A surface made of helix and strand poses a mixed chemical problem. A binder has to cover nonpolar side chains, find partners for exposed backbone groups and accommodate nearby charges, all with one shape. Here the surface belongs to a DUF1330 domain-containing protein from Pseudomonadota, and the design is a helical minibinder of 94 residues. All structures and binding effects below are computed predictions, not experimental findings.

Target sequence: MTTPAGKPAHAIVTMTITSPDSLAQYREKAADALSRHGGSVLQASATLDLLEGGPDLPTMAAVLSFPRREDALAWIEDPELAPVHALRRGSGHSTIVLL

Starting binder: MSRKERLERHYARILKKIERRLRRLERMVAAARDLDAIERELWQVKLPLYGALFLIDLYSEIQDPEIFETGARLDRRLRRADRRFKEIRRRAEQ

Folding the sequences together gives this model.
Amino acid sequence: MTTPAGKPAHAIVTMTITSPDSLAQYREKAADALSRHGGSVLQASATLDLLEGGPDLPTMAAVLSFPRREDALAWIEDPELAPVHALRRGSGHSTIVLL
Amino acid sequence: MSRKERLERHYARILKKIERRLRRLERMVAAARDLDAIERELWQVKLPLYGALFLIDLYSEIQDPEIFETGARLDRRLRRADRRFKEIRRRAEQ
């Protein structure tokens, strides 16, 4: 199943934090980087309940919303945001899946 | 209740829970009895606090200055506890 073209697109993010100090640095830049491409947080939590599976629960999870699928791709591929994405990757392990 | 009000109430509650754990960590550091237990507890306060602060900044709807002020105060207290622990561990290893 795919998201219809021209509709808001969503990404699922999980993050397992291994460096809280690096996360603090990413915190300073993450919101502005997201908004640069029209992205926003639909829902996120650092207090997660495991309903099935395990035992590896991530530290936090988020649903991101972008005006279009292309905006999400632009966000992840923007060369001016590469240092910001590197801060995220330095804070731990993350999975970002575009729906 | 509005999305803004729900988020602000939720994060205020989360910070209050973290503050209780931080108080316990601060007592453990002051007692300096079990360095491995202190290190584990330090990690268990750091992750939820920095996760909460990250999300507080990420959500544009969270605007209550008291939430940001509380978060900053907890961050300063945690960093102080962290510095004290590292100093105690360093001295114990000499």

Helix 2 of the starting binder makes most of the contacts, running from the target's I17 and P20 past its R27 to the strand around its V41. Each candidate is made from the best design so far, the incumbent, and compared with it. Edits always refer to the binder.

## G51M and L55Y

According to the prediction, the G51M/L55Y variant binds the target worse than the incumbent. In binder helix 2, G51 only grazes target L23, A46 and M60, while methionine rests against A46, T59 and M60. Tyrosine at 55 keeps the leucine's contacts with target A44 and S45, trades A46 for M60 and hydrogen-bonds to the S45 backbone. Binder Y50 also gains target L23. These added contacts do not explain the loss, though two larger side chains may crowd each other.

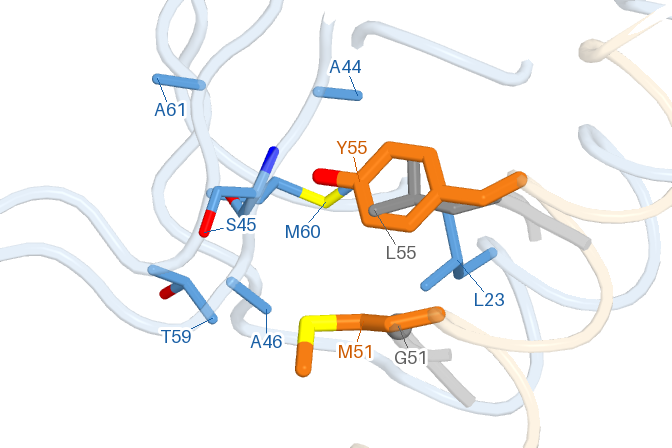
L55Y and G51M near target S45, A46 and M60, with old side chains in gray, new ones in orange and target residues in blue. Only one of the repeated predictions is pictured each time, with dashes for its possible hydrogen bonds; a bond that most other predictions lack is treated as absent in the text.

## L53I and Y59F

L53I with Y59F is predicted to reduce affinity sharply. In the incumbent, binder L53 lies against target R27 and hydrogen-bonds to it through the backbone. Binder Y59, in a loop, covers target V41, Q43 and A44 and hydrogen-bonds to the A44 backbone. The candidate has no reliable placement, so its contacts are unknown, but losing the tyrosine hydroxyl and putting a β-branched residue in a helix could both hurt.

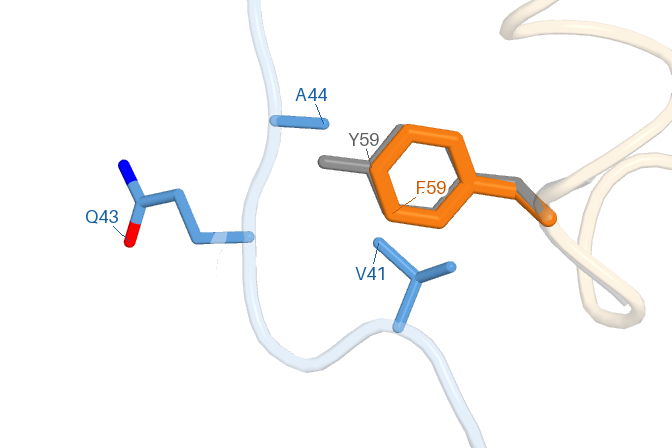
Y59F beside target V41, Q43 and A44.

## R3W and Y50R

The complex bearing R3W and Y50R is likely far looser than the incumbent's. R3, in binder helix 1, hydrogen-bonds to the backbone of target V41 and L42, and binder Y50 sits on target P20. The new arrangement is uncertain. Tryptophan has fewer hydrogen-bond donors than arginine, and arginine may be a poor substitute for an aromatic ring against proline.

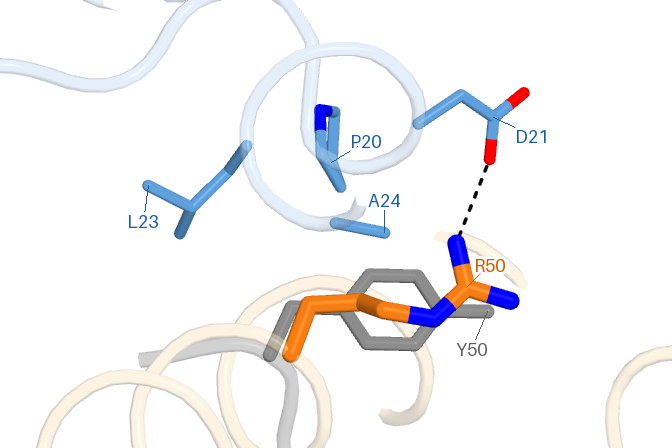
Y50R with target P20, D21, L23 and A24.

## L53D and L55N

The prediction has the L53D/L55N variant binding much worse than the incumbent. Binder L53 normally meets target R27, and L55 covers target A44, S45 and A46. An aspartate near arginine sounds attractive, but no dependable complex emerges to support a salt bridge. Both replacements remove nonpolar surface and favor a helix less than leucine does.

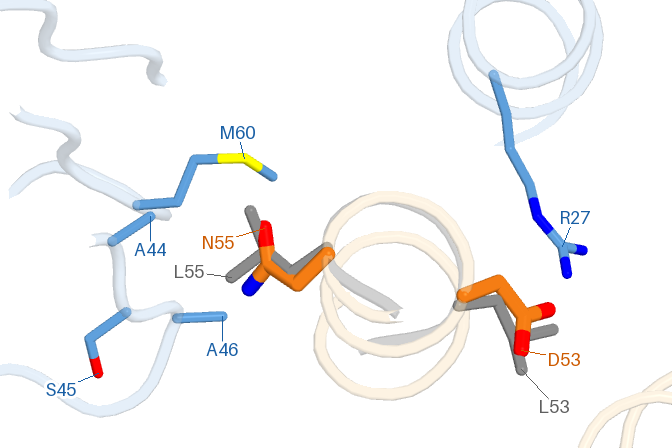
L55N and L53D, laid onto the incumbent's pose, near target R27, A44, S45 and A46.

## I14V and Y50P

I14V with Y50P is predicted to cut affinity severely, leaving the binder's position unresolved. I14, in binder helix 1, only brushes target T47. Proline at 50 is the likelier cause, since it removes the ring resting on target P20 and interrupts the backbone hydrogen bonds of helix 2, but this pair cannot separate the effects.

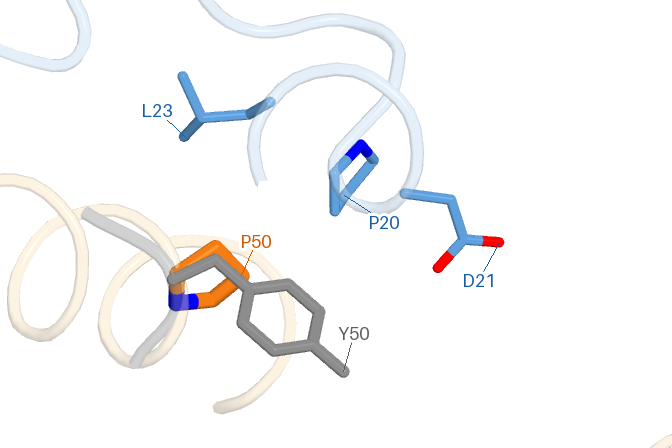
Y50P alongside target P20, D21 and L23.

## F54E and L58H

With F54E and L58H, the modelled complex is much looser. Binder F54 sits centrally among target L23, Y26, R27, A30 and M60, while binder L58 spans target A30, A31 and V41. No trustworthy contacts can be read for the replacements. Burying glutamate in such greasy surroundings probably costs too much lost hydration, and histidine adds further polarity.

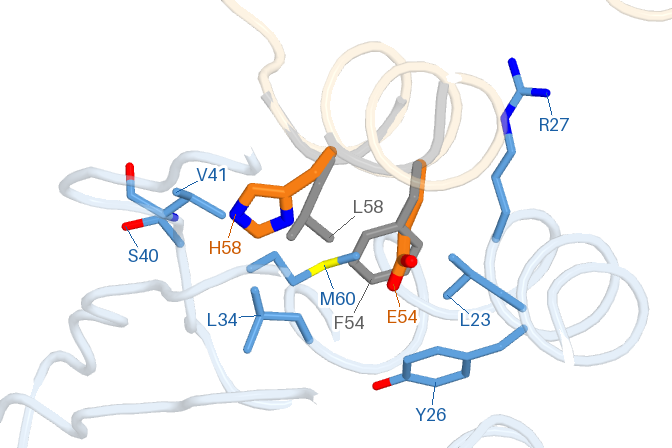
F54E and L58H, superimposed on the incumbent's pose, among target L23, Y26, R27, V41 and M60.

## Y11D and L53W

The Y11D/L53W variant is computed to bind far worse than the incumbent. Y11, in binder helix 1, makes only glancing contact with target A44 and S45, and binder L53 adjoins target R27. The candidate finds no convincing fit. Aspartate might unsettle the binder's own packing, or tryptophan might crowd the target's arginine.

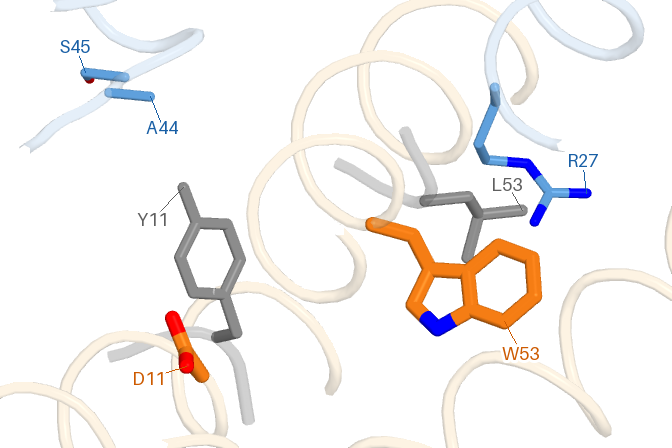
L53W and Y11D with target R27, A44 and S45.

## I14F and R79W

I14F with R79W is expected to lower affinity greatly. Binder I14 skims target T47, and R79, in binder helix 3, skims target A24. Such faint contacts do not explain the result, and the variant's own are undetermined. Bulky aromatics could disturb how the binder's helices fit together.

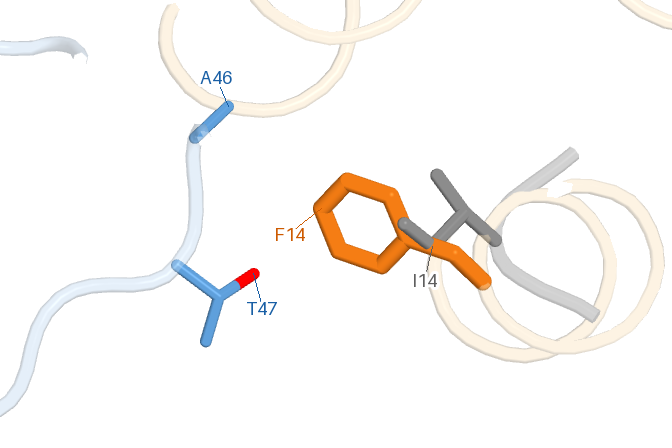
I14F next to target A46 and T47.

## R3G and D57L

The complex carrying R3G and D57L is likely far looser, with no clear binding geometry. Glycine removes the side chain that reaches the backbone of target V41 and L42. Leucine at 57, in helix 2, might still touch target R27 but cannot keep the aspartate's salt bridge. Either lost polar link could matter.

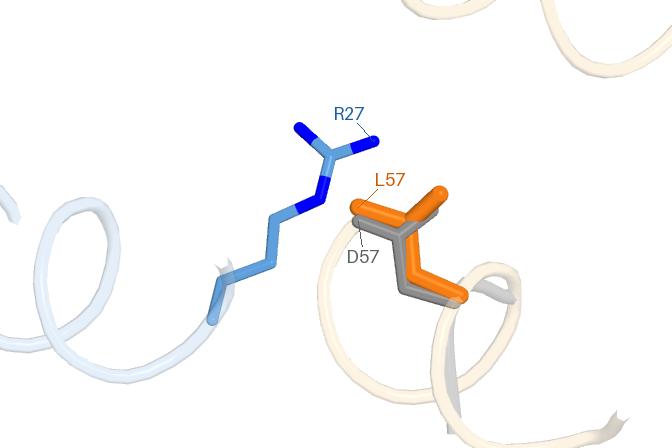
D57L, placed on the incumbent's pose, beside target R27.

## L47F and G51D

According to the prediction, the L47F/G51D variant binds much worse than the incumbent. Binder L47 leans on target I17, where a rigid ring may fit less well. Aspartate at 51 would bring a charge toward target L23, A46 and M60, none of which can compensate it. Both ideas rest on the incumbent's structure, as the candidate cannot be placed reliably.

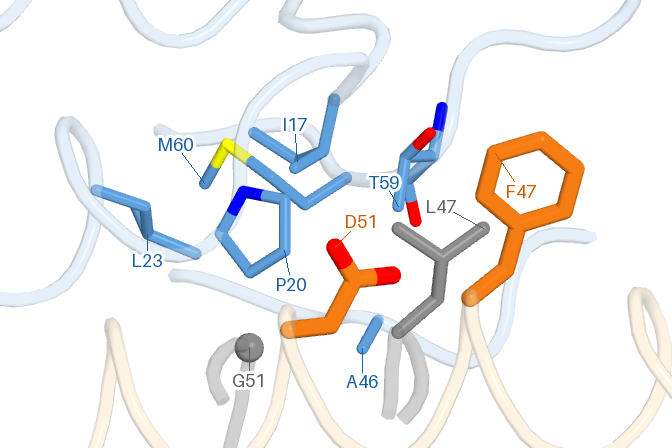
L47F and G51D near target I17, L23, A46 and M60.

## D57I and L58Y

D57I with L58Y is predicted to weaken affinity drastically. Isoleucine gives up the charge that pairs with target R27, and tyrosine needs more room than the leucine lying on target A30, A31 and V41. The new contacts are unresolved, so lost attraction and crowding both remain possible.

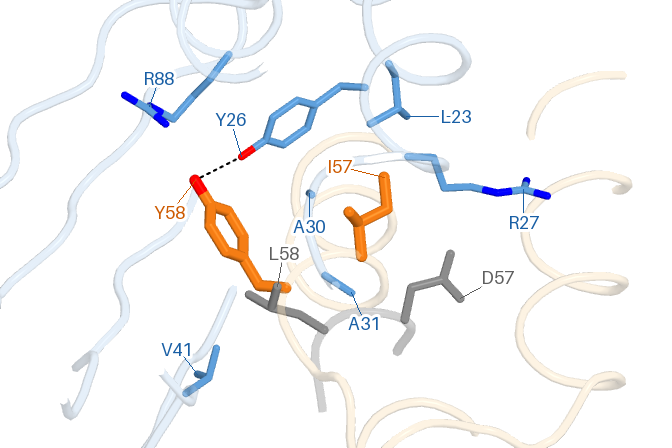
L58Y and D57I with target R27, A30, A31 and V41.

## Y50L and D57W

A binder bearing Y50L and D57W likely forms a much looser complex, and its orientation is uncertain. Leucine is nonpolar but lacks the flat face that tyrosine offers target P20. Tryptophan could in principle stack on target R27, but it forfeits the salt bridge. Hydrophobic character alone seems insufficient for this pair of positions.

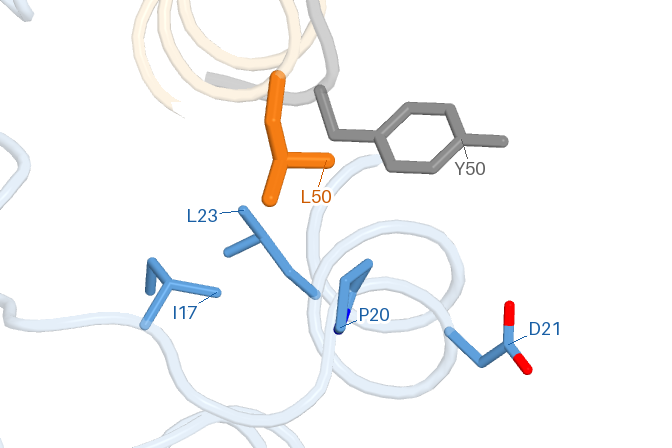
Y50L near target I17, P20, D21 and L23.

## F54Q and L55W

The F54Q/L55W variant is predicted to bind far worse than the incumbent. Glutamine removes the ring seated among target L23, Y26 and R27, while tryptophan brings considerable bulk to the leucine's place on target A44, S45 and A46. No credible bound structure results. One spot may be underfilled and its neighbor overfilled.

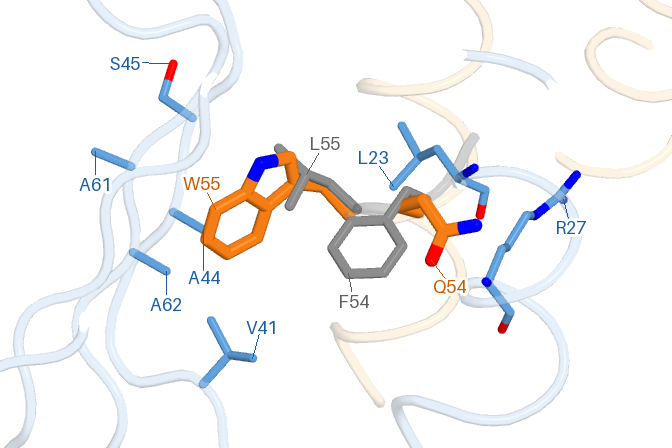
F54Q and L55W, overlaid on the incumbent's pose, near target L23, R27, A44 and S45.

## W43F and G51L

W43F with G51L is predicted to enhance affinity, and both edits carry forward into a new incumbent. In helix 2, phenylalanine at 43 keeps the tryptophan's contact with target P20 but lets go of T18. Leucine at 51 settles against target L23, T59 and M60, where glycine offers almost nothing. Meanwhile binder F54 loses target M60, and binder L55 loses target A46.

A plausible reading is that leucine fills a nonpolar gap and steadies the helix. Methionine could do the same, yet its candidate fares worse, so either side-chain shape or the accompanying L55Y makes a difference. W43F may also contribute to the gain here.

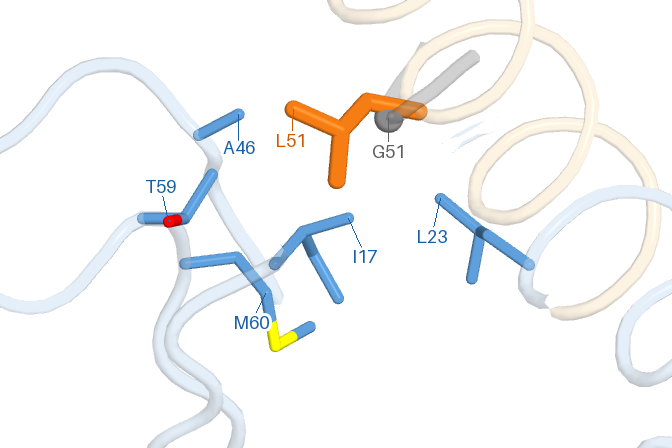
G51L among target I17, L23, A46, T59 and M60.

## I38A and Q44R

The complex bearing I38A and Q44R is likely about as tight as the incumbent's, and neither edit is kept. These positions in binder helix 2 make no lasting contact with the target before or after the change, which is consistent with the neutral result.

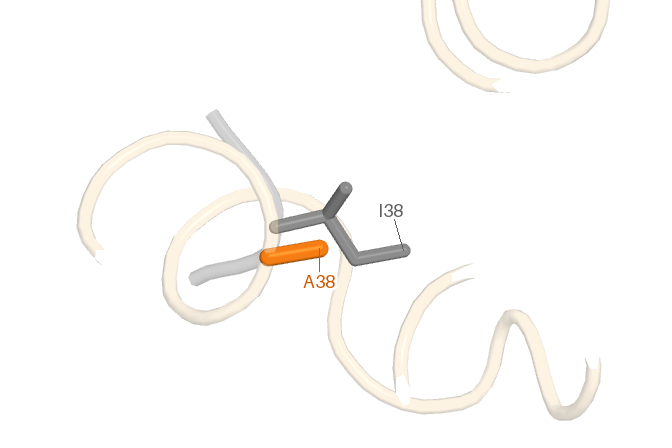
I38A, with no target residue close enough to draw.

## P48H and D75E

According to the prediction, the P48H/D75E variant binds better than the incumbent, and both edits are kept. In binder helix 3, D75 has no persistent target contact, whereas glutamate, one methylene longer, forms a salt bridge with target R27. Neither proline nor histidine at 48 steadily touches the target, but removing a proline may make helix 2 more regular. The gain could come from either edit or both.

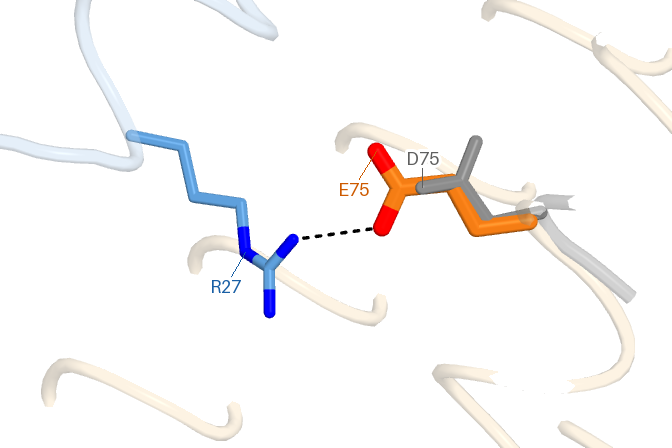
D75E with target R27.

## What the target asks of a binder

The best design overall carries W43F, P48H, G51L and D75E. It is predicted to bind far better than the start, with a confidently modelled interface.

Final binder: MSRKERLERHYARILKKIERRLRRLERMVAAARDLDAIERELFQVKLHLYLALFLIDLYSEIQDPEIFETGARLERRLRRADRRFKEIRRRAEQ

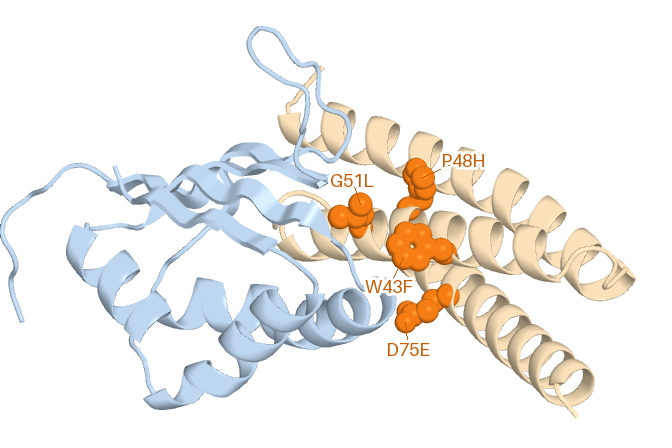
The whole final complex, with the target in pale blue, the binder in pale orange and side chains that differ from the start as orange spheres.

Because the edits come in pairs, preferences at single positions are inferences. The predictions favor a nonpolar face on binder helix 2, centered on a phenylalanine at 54 against target M15, L23, Y26, R27 and A30. Beside it, a leucine at 51 meets target L23, A46 and M60 in the final complex. Leucines at 47, 55 and 58 extend that face, and aromatic rings at 43 and 50 flank target P20.

Around this patch, they favor specific polar partners. Binder D57 and E75 offer acidic groups to target R27, and binder K46 pairs with target D21, although binder D82 leaves a like charge near that aspartate. Binder R3 and Y59 hydrogen-bond to the target's strand backbone at L42 and A44.

The predictions argue against charged or polar residues at binder positions 51 and 54, large aromatics at 55 and 58, proline within helix 2, and trading the salt bridge at 57 or the hydrogen bonds at 3 and 59 for nonpolar side chains.